Client: What surface of the target does this minibinder cover?

Consultant: It lies over a helix and the adjoining loop and strand of a DUF3783 domain-containing protein from Oscillospiraceae. All structures and outcomes here are computed predictions, untested by experiment.

Client: The target sequence is: MPNQESVLWYCPDPVLFSAARKAFAIQGVRVRPVSPEQMGETVGHLFGLKGFAAREESEAVPAAPAEPALVLSGFSRQRLDALLSAMKRAGVPFIAHKAMLTPTNVSWTFAQLCEELSREHQAVTGGGAAHSGQ

The 94-residue starting binder is: SRERAIRRGVEQFAPLLRELEAILRAEGRSAAQIEEVRDLDVDILVRIAESAAERAGPGASEEELFELFSEALSDLFAGDEVLSERFERLKRRL

Predicted complex (target, then binder):
């Protein structure tokens, strides 16, 4: 779907959630909110891509992570930098769990993507260093 | 002009957002929902409209700008069925 810049935005803090949405709107970025009940949906389904069915209603919903997560589609590096700057100006702290949409992660559930981002952050920091401030 | 189109879009949507705020108050909706709409003041709306105009490009019609601006505002309420439904209903009057 050749469309505008868009993001999946999960944030359990309602103040930060709202602040980021305004930053997205100002930057012309389409926001697709992700709720705790959607953790079992695929990234592709959440973006509304064809070929990604909704999860089975009978399936257990994975636990929602405590940290916010941002998945981005349609961004150049320049536009990503602009968005992150706008979020910072809006008072949104650094979001450690960020990913670009890829052919690999499009099929993952949102929860699986968050787990992978957490694992990657852990590996980069040597299993304990705080990544705050980035 | 682009500046005129932005001004007209803001002039159309700003009163609708004030009306939406009043509707939410009359229905006894949460302070959080009401505050979310109230926070969309004229300065924020101008900035969103300017972004919509930039995305639309220099050759875009006023109608194309209006559509992009309208979509950007609807995206702010995505995930909240009450805000989305009330806002879409009010937009039909435009």
């Amino acid at each position: 779907m050749p469309n505008q810049e868009s993001v999946l935005w999960y944030c359990p803090d309602p103040v930060l959630f709202s602040a980021a949405r305004k930053a997205f709107a100002i930057q012309g970025v389409r926001v697709r909110p992700v709720s705790p009940e959607q953790m079992g949906e695929t990234v592709g389904h959440l973006f509304g891509l064809k070929g990604f069915a909704a999860r089975e209603e009978s399936e257990a919903v994975p636990a929602a992570p405590a940290e916010p997560a941002l998945v981005l589609s349609g961004f150049s590096r320049q536009r990503l930098d602009a968005l992150l700057s706008a979020m910072k100006r809006a008072g949104v702290p650094f979001i450690a769990h960020k990913a670009m949409l890829t052919p690999t992660n499009v099929s993952w559930t949102f929860a699986q993507l968050c787990e992978e981002l957490s694992r990657e952050h852990q590996a980069v920091t040597g299993g304990g260093a705080a990544h705050s401030g980035q | 002009s682009r500046e005129r189109a932005i001004r007209r879009g803001v002039e159309q949507f700003a009163p609708l957002l004030r009306e939406l705020e009043a509707i939410l108050r009359a229905e006894g909706r949460s302070a959080a929902q009401i505050e979310e709409v109230r926070d969309l003041d004229v300065d924020i709306l101008v900035r969103i409209a300017e972004s919509a105009a930039e995305r639309a490009g220099p050759g875009a019609s006023e109608e194309e700008l209006f559509e992009l601006f309208s979509e950007a505002l609807s995206d702010l309420f995505a995930g909240d069925e009450v805000l989305s439904e009330r806002f879409e209903r009010l937009k039909r009057r435009l």

The best design so far serves as the reference. How does a candidate with p.Glu36Gln, p.Arg47Trp and p.Ala78Tyr compare with the start?

Consultant: Binder Glu36 grazes target Ser18 and Arg21, Arg47 rests on target Ile26, and the backbone of loop residue Ala78 hydrogen-bonds to target Arg21. The candidate comes out far behind in the prediction, with no reliable placement on the target. Added bulk may be responsible, but no single replacement can be blamed.

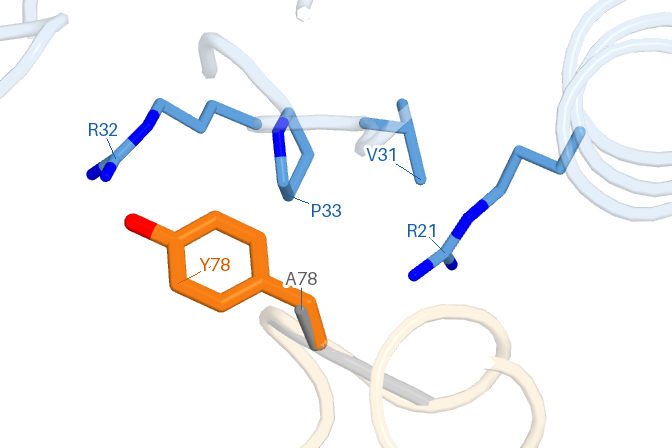
Replacement p.Ala78Tyr is overlaid on the starting pose, old side chain gray and new orange, with target Arg21, Val31, Arg32 and Pro33 blue. In every panel, a dashed line is a polar contact in that particular model; only those that persist from model to model count as bonds in the text.

Client: What about p.Glu54Arg, p.Ala56Val and p.Leu68Phe?

Consultant: Binder Glu54 and Ala56 in helix 3 and Leu68 in helix 4 have no stable target contacts. The set is predicted to strengthen binding greatly and becomes the reference. Arg54 brushes target Ile26, Val56 meets target Pro2, and Phe68 covers target Asn3 and Gly28. Binder Arg55 and Glu71 gain salt bridges to target Glu5 and Arg30, respectively, though Arg55 also nears the target's like-charged Arg79. The broader interface probably explains their joint benefit.

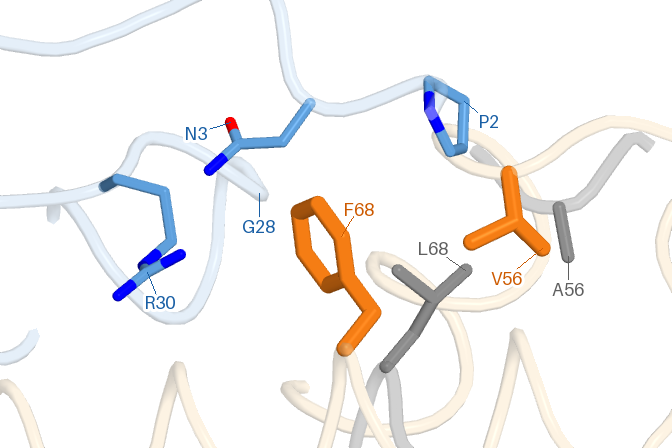
Replacements p.Leu68Phe and p.Ala56Val appear with target Pro2, Asn3, Gly28 and Arg30.

Client: And p.Glu36Leu with p.Val56Trp?

Consultant: Binder Glu36, in helix 2, now hydrogen-bonds to target Ser18, while Val56 touches target Pro2. The calculation strongly disfavors the pair, and no dependable binding arrangement emerges. Leucine cannot keep that hydrogen bond and tryptophan may not fit, but their effects cannot be separated.

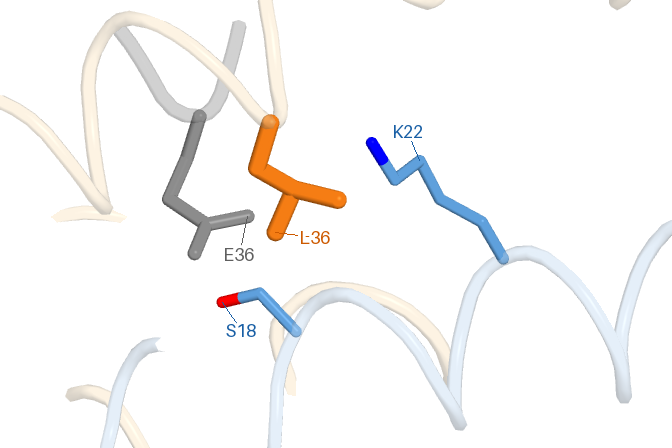
Replacement p.Glu36Leu appears with target Ser18 and Lys22.

Client: What does p.Ala72Asn do?

Consultant: Binder Ala72, in helix 4, only just reaches target Arg30. This replacement is expected to enhance affinity and is kept. Asn72 hydrogen-bonds to the backbone of target Ala25, suggesting that a longer side chain spans a gap alanine leaves.

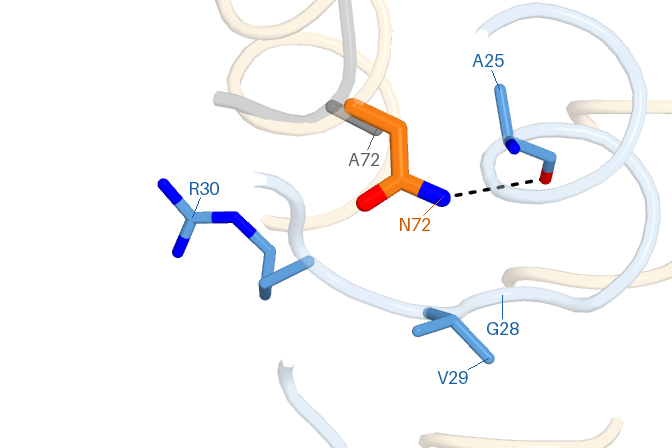
Replacement p.Ala72Asn is shown with target Ala25, Gly28, Val29 and Arg30.

Client: How about p.Arg29Ala with p.Ile44Met?

Consultant: Binder Arg29 sits in a loop without lasting target contact, and Ile44, in helix 3, skims target Ile26. The candidate comes out ahead in the prediction and becomes the reference. Met44 settles against Ile26, while Ala29 stays uninvolved. Binder Asp39 and Arg55 gain packing with target Lys22 and Arg79, respectively, and binder Leu76 loses it with Lys22. Methionine's flexible reach is the likelier cause, though it is not tested alone.

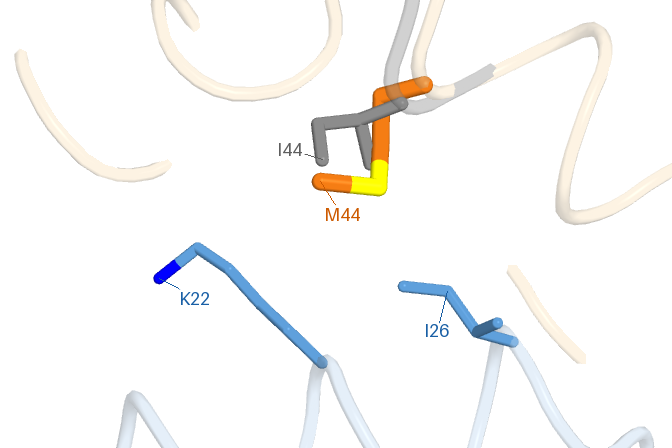
Replacement p.Ile44Met appears with target Lys22 and Ile26.

Client: And p.Met44Tyr at that same position?

Consultant: Giving up the methionine that lies against target Ile26 is predicted to weaken binding, so Met44 stays. Tyr44 still touches Ile26, and it also contacts target Lys22 and hydrogen-bonds to its backbone. These contacts do not explain the loss.

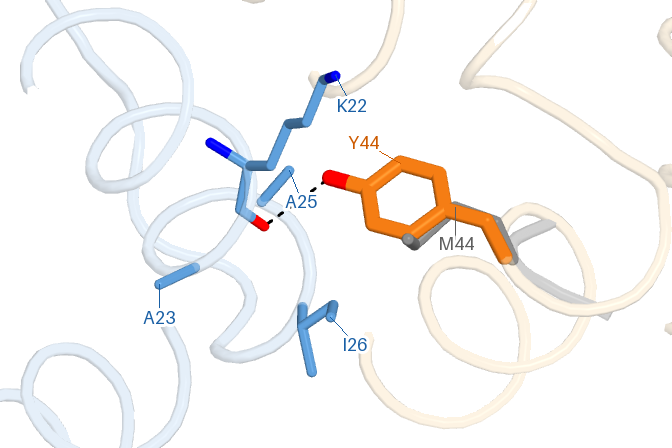
Replacement p.Met44Tyr is drawn with target Lys22, Ala23, Ala25 and Ile26.

Client: What happens with p.Ala78Gly?

Consultant: Binder Ala78 touches target Pro33 and bonds through its backbone to target Arg21. Predicted binding is essentially unchanged, and the reference stands. Glycine loses the Pro33 contact but keeps the hydrogen bond, so the methyl group seems dispensable.

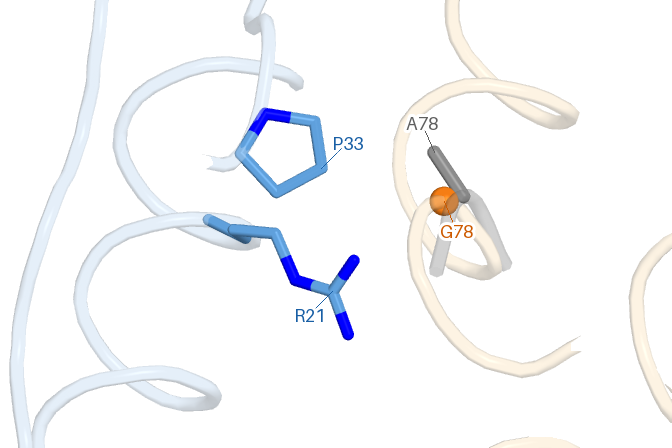
Replacement p.Ala78Gly appears with target Arg21 and Pro33.

Client: How do p.Glu36Asp and p.Phe68Met fare?

Consultant: Binder Glu36 hydrogen-bonds to target Ser18, and Phe68 lies over target Gly28 and Arg30. The pair is expected to reduce affinity sharply. Asp36 keeps the bond and adds a salt bridge to target Lys22, but Met68 loses steady contact. Binder Arg55, Glu71 and Asp75 also lose packing against target Arg79, Arg30 and Val31, respectively. That wider loosening may be the cost, and either replacement could contribute.

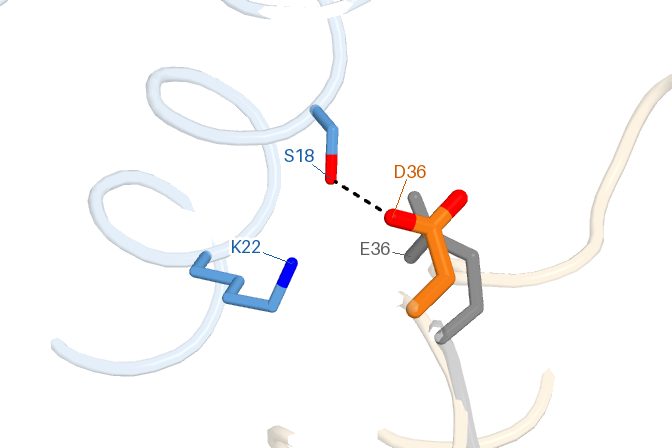
Replacement p.Glu36Asp is shown with target Ser18 and Lys22.

Client: What about p.Asn72Leu?

Consultant: In the current reference, binder Asn72 only grazes target Ala25, Gly28, Val29 and Arg30, without its earlier hydrogen bond. Leucine is predicted to boost binding and is carried forward. It nestles against Gly28 and Arg30, probably filling the space without the cost of burying an unpaired amide.

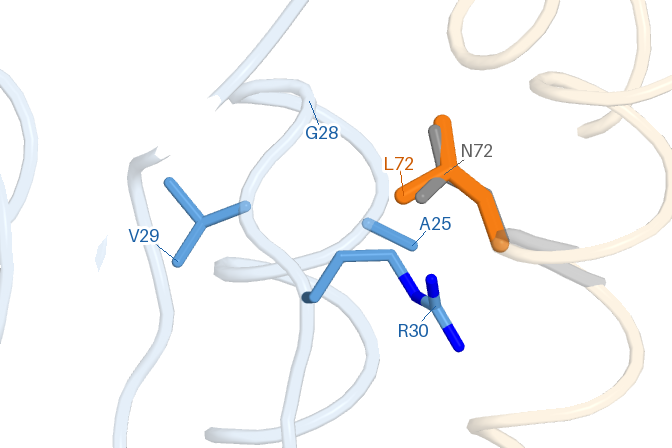
Replacement p.Asn72Leu appears with target Ala25, Gly28, Val29 and Arg30.

Client: And p.Ser51Tyr with p.Phe77Tyr?

Consultant: Binder Ser51, in helix 3, hydrogen-bonds to the backbone of target Ile26, Gln27 and Gly28, while Phe77, in helix 4, brushes target Arg21. This candidate is heavily disfavored by the calculation. Tyr77 remains marginal. Tyr51 trades the backbone bonds for packing on Ile26 and Gln27 and a hydrogen bond to target Arg79, and binder Met44, Arg55 and Leu72 each lose some packing. The ring plausibly wedges the surfaces apart where serine fits the end of the target helix.

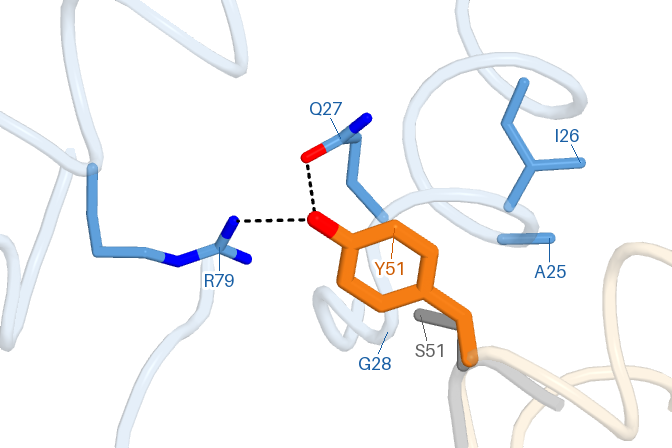
Replacement p.Ser51Tyr is drawn with target Ile26, Gln27, Gly28 and Arg79.

Client: What does p.Phe68Ala do?

Consultant: The binder's ring contacts target Asn3, Gly28 and Arg30. Alanine comes out about level in the prediction, so Phe68 stays. Ala68 makes no stable contact, and binder Ser51 loses its bonds to target Gln27 and Gly28. Binder Arg55 exchanges its salt bridge for hydrogen bonds to target Gln4 and the Glu5 backbone, which may compensate. Losing the ring therefore seems insufficient to explain the Asp36 and Met68 result.

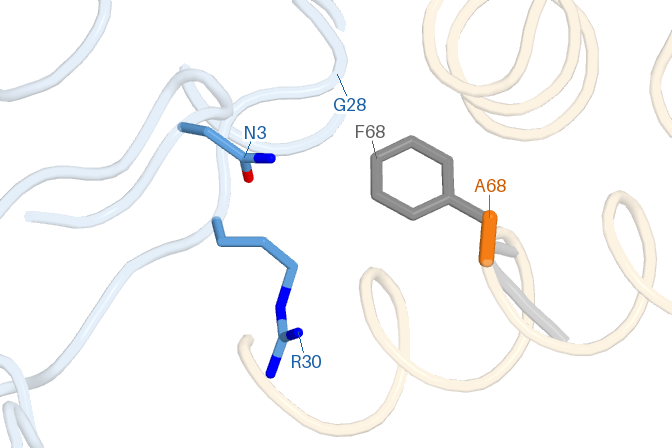
Replacement p.Phe68Ala appears with target Asn3, Gly28 and Arg30.

Client: How about p.Phe68Lys, p.Asp75Glu and p.Leu76Val?

Consultant: All are in binder helix 4. Phe68 covers the patch just described, Asp75 forms a salt bridge with target Arg30 and hydrogen-bonds to the target's Val31 backbone, and Leu76 rests on target Arg21, Lys22 and Ala25. The backbones of Asp75 and Leu76 also bond to Arg21. The set is predicted to diminish binding severely, leaving no trustworthy pose. Lysine near Arg30 may be repelled, or the reshaped side chains at 75 and 76 may spoil a close fit.

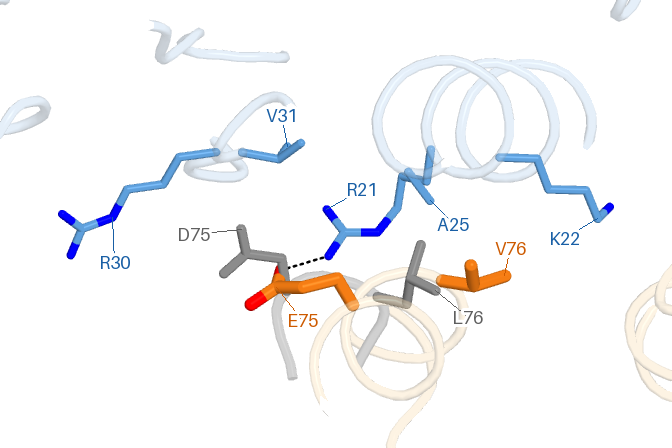
Replacements p.Asp75Glu and p.Leu76Val appear with target Arg21, Lys22, Ala25, Arg30 and Val31.

Client: And p.Glu36Gln, p.Asp39Glu and p.Leu76Gln?

Consultant: Binder Glu36 bonds to target Ser18, its helix 2 neighbor Asp39 pairs with target Lys22, and Leu76 lies against the target helix. Expected affinity hardly moves, and the reference holds. Gln36 merely brushes target Arg21, while Glu39 preserves the salt bridge. Gln76 keeps contact with Arg21 and adds a hydrogen bond to its backbone, perhaps offsetting reduced packing and the loss of binder Asp75's bond to that arginine.

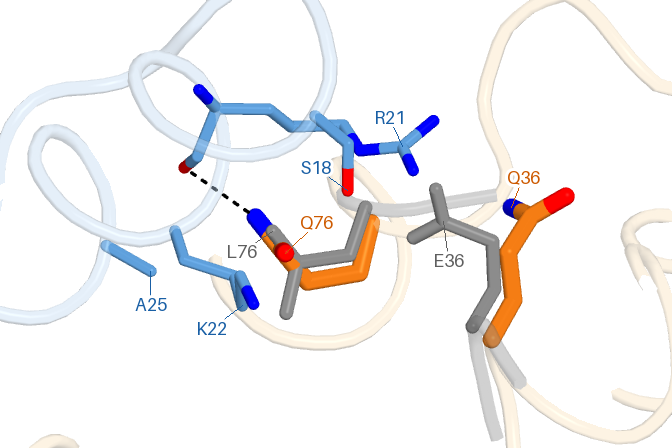
Replacements p.Leu76Gln and p.Glu36Gln are shown with target Ser18, Arg21, Lys22 and Ala25.

Client: What happens with p.Arg47Val?

Consultant: Binder Arg47, in helix 3, leans on target Ile26. The calculation has no clear preference, so arginine stays. Valine touches Ile26 too, suggesting that nonpolar contact matters here more than charge.

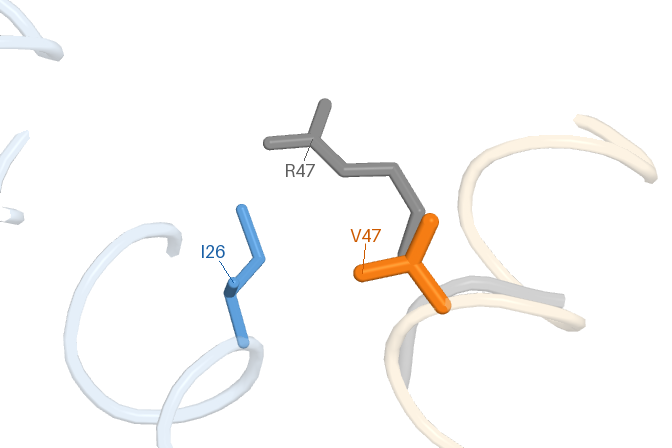
Replacement p.Arg47Val appears with target Ile26.

Client: How does p.Glu36Tyr fare?

Consultant: It removes the binder glutamate that hydrogen-bonds to target Ser18. Predicted binding stays about the same, and the reference is retained. Tyr36 lies against target Ser18 and Lys22, and Lys22 gains packing with binder Met44 while losing it with Asp39. Packing apparently can stand in for the hydrogen bond.

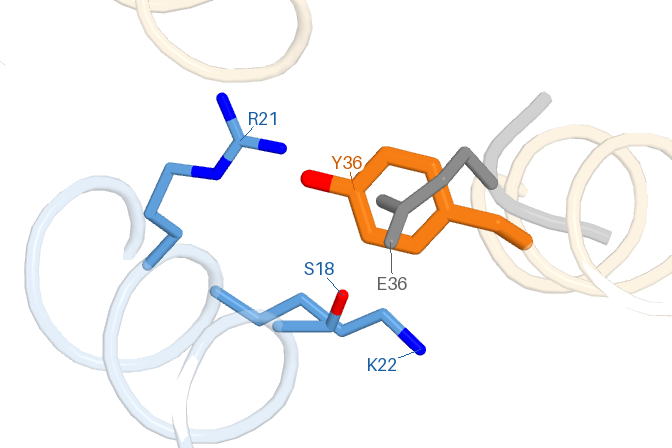
Replacement p.Glu36Tyr is drawn with target Ser18, Arg21 and Lys22.

Client: What about p.Arg55Leu with p.Leu72Tyr?

Consultant: Binder Arg55, in helix 3, forms a salt bridge with target Glu5 and touches target Gly28 and Arg79. Leu72 sits against target Gly28 and Arg30. The candidate falls far behind in the prediction, with no convincing docked arrangement. The missing charge pair, crowding by tyrosine, or both could be responsible.

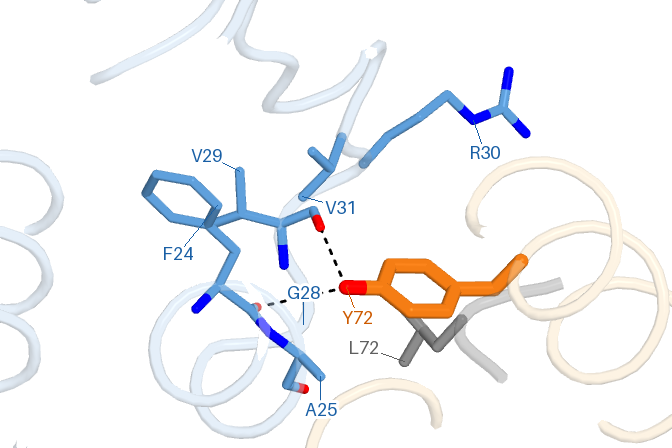
Replacement p.Leu72Tyr appears with target Phe24, Ala25, Gly28, Val29, Arg30 and Val31.

Client: Which design ranks highest overall?

Consultant: The one carrying p.Arg29Ala, p.Ile44Met, p.Glu54Arg, p.Ala56Val, p.Leu68Phe and p.Ala72Leu, which comes out far ahead of the start in the prediction and has a confidently modelled interface.

Its sequence is: SRERAIRRGVEQFAPLLRELEAILRAEGASAAQIEEVRDLDVDMLVRIAESAARRVGPGASEEELFEFFSELLSDLFAGDEVLSERFERLKRRL

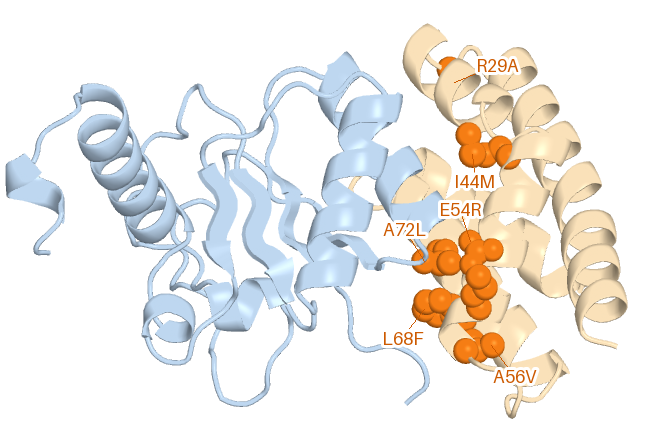
The whole complex shows the target in pale blue and the binder in pale orange, with side chains that differ from the start as orange spheres.

Client: So what does this target want from a binder?

Consultant: The predictions favor a nonpolar center, with binder Met44, Ile48, Leu72 and Leu76 around target Ala25, Ile26 and Gly28, and a small hydrogen-bonding side chain at binder position 51. Around it, they favor complementary charges: an acid at 39 for target Lys22, Glu71 and Asp75 for target Arg30, and Arg55 for target Glu5. The binder backbone at 75, 76 and 78 holds target Arg21.

They tolerate binder Tyr36, Val47, Ala68 or Gly78 individually, and Gln76 in the combination tried. They argue against tyrosine at 44. Less certainly, because those replacements come in groups, they also disfavor large rings at 51, 56 and 72, removing the charge at 55, and reshaping 68, 75 and 76 together.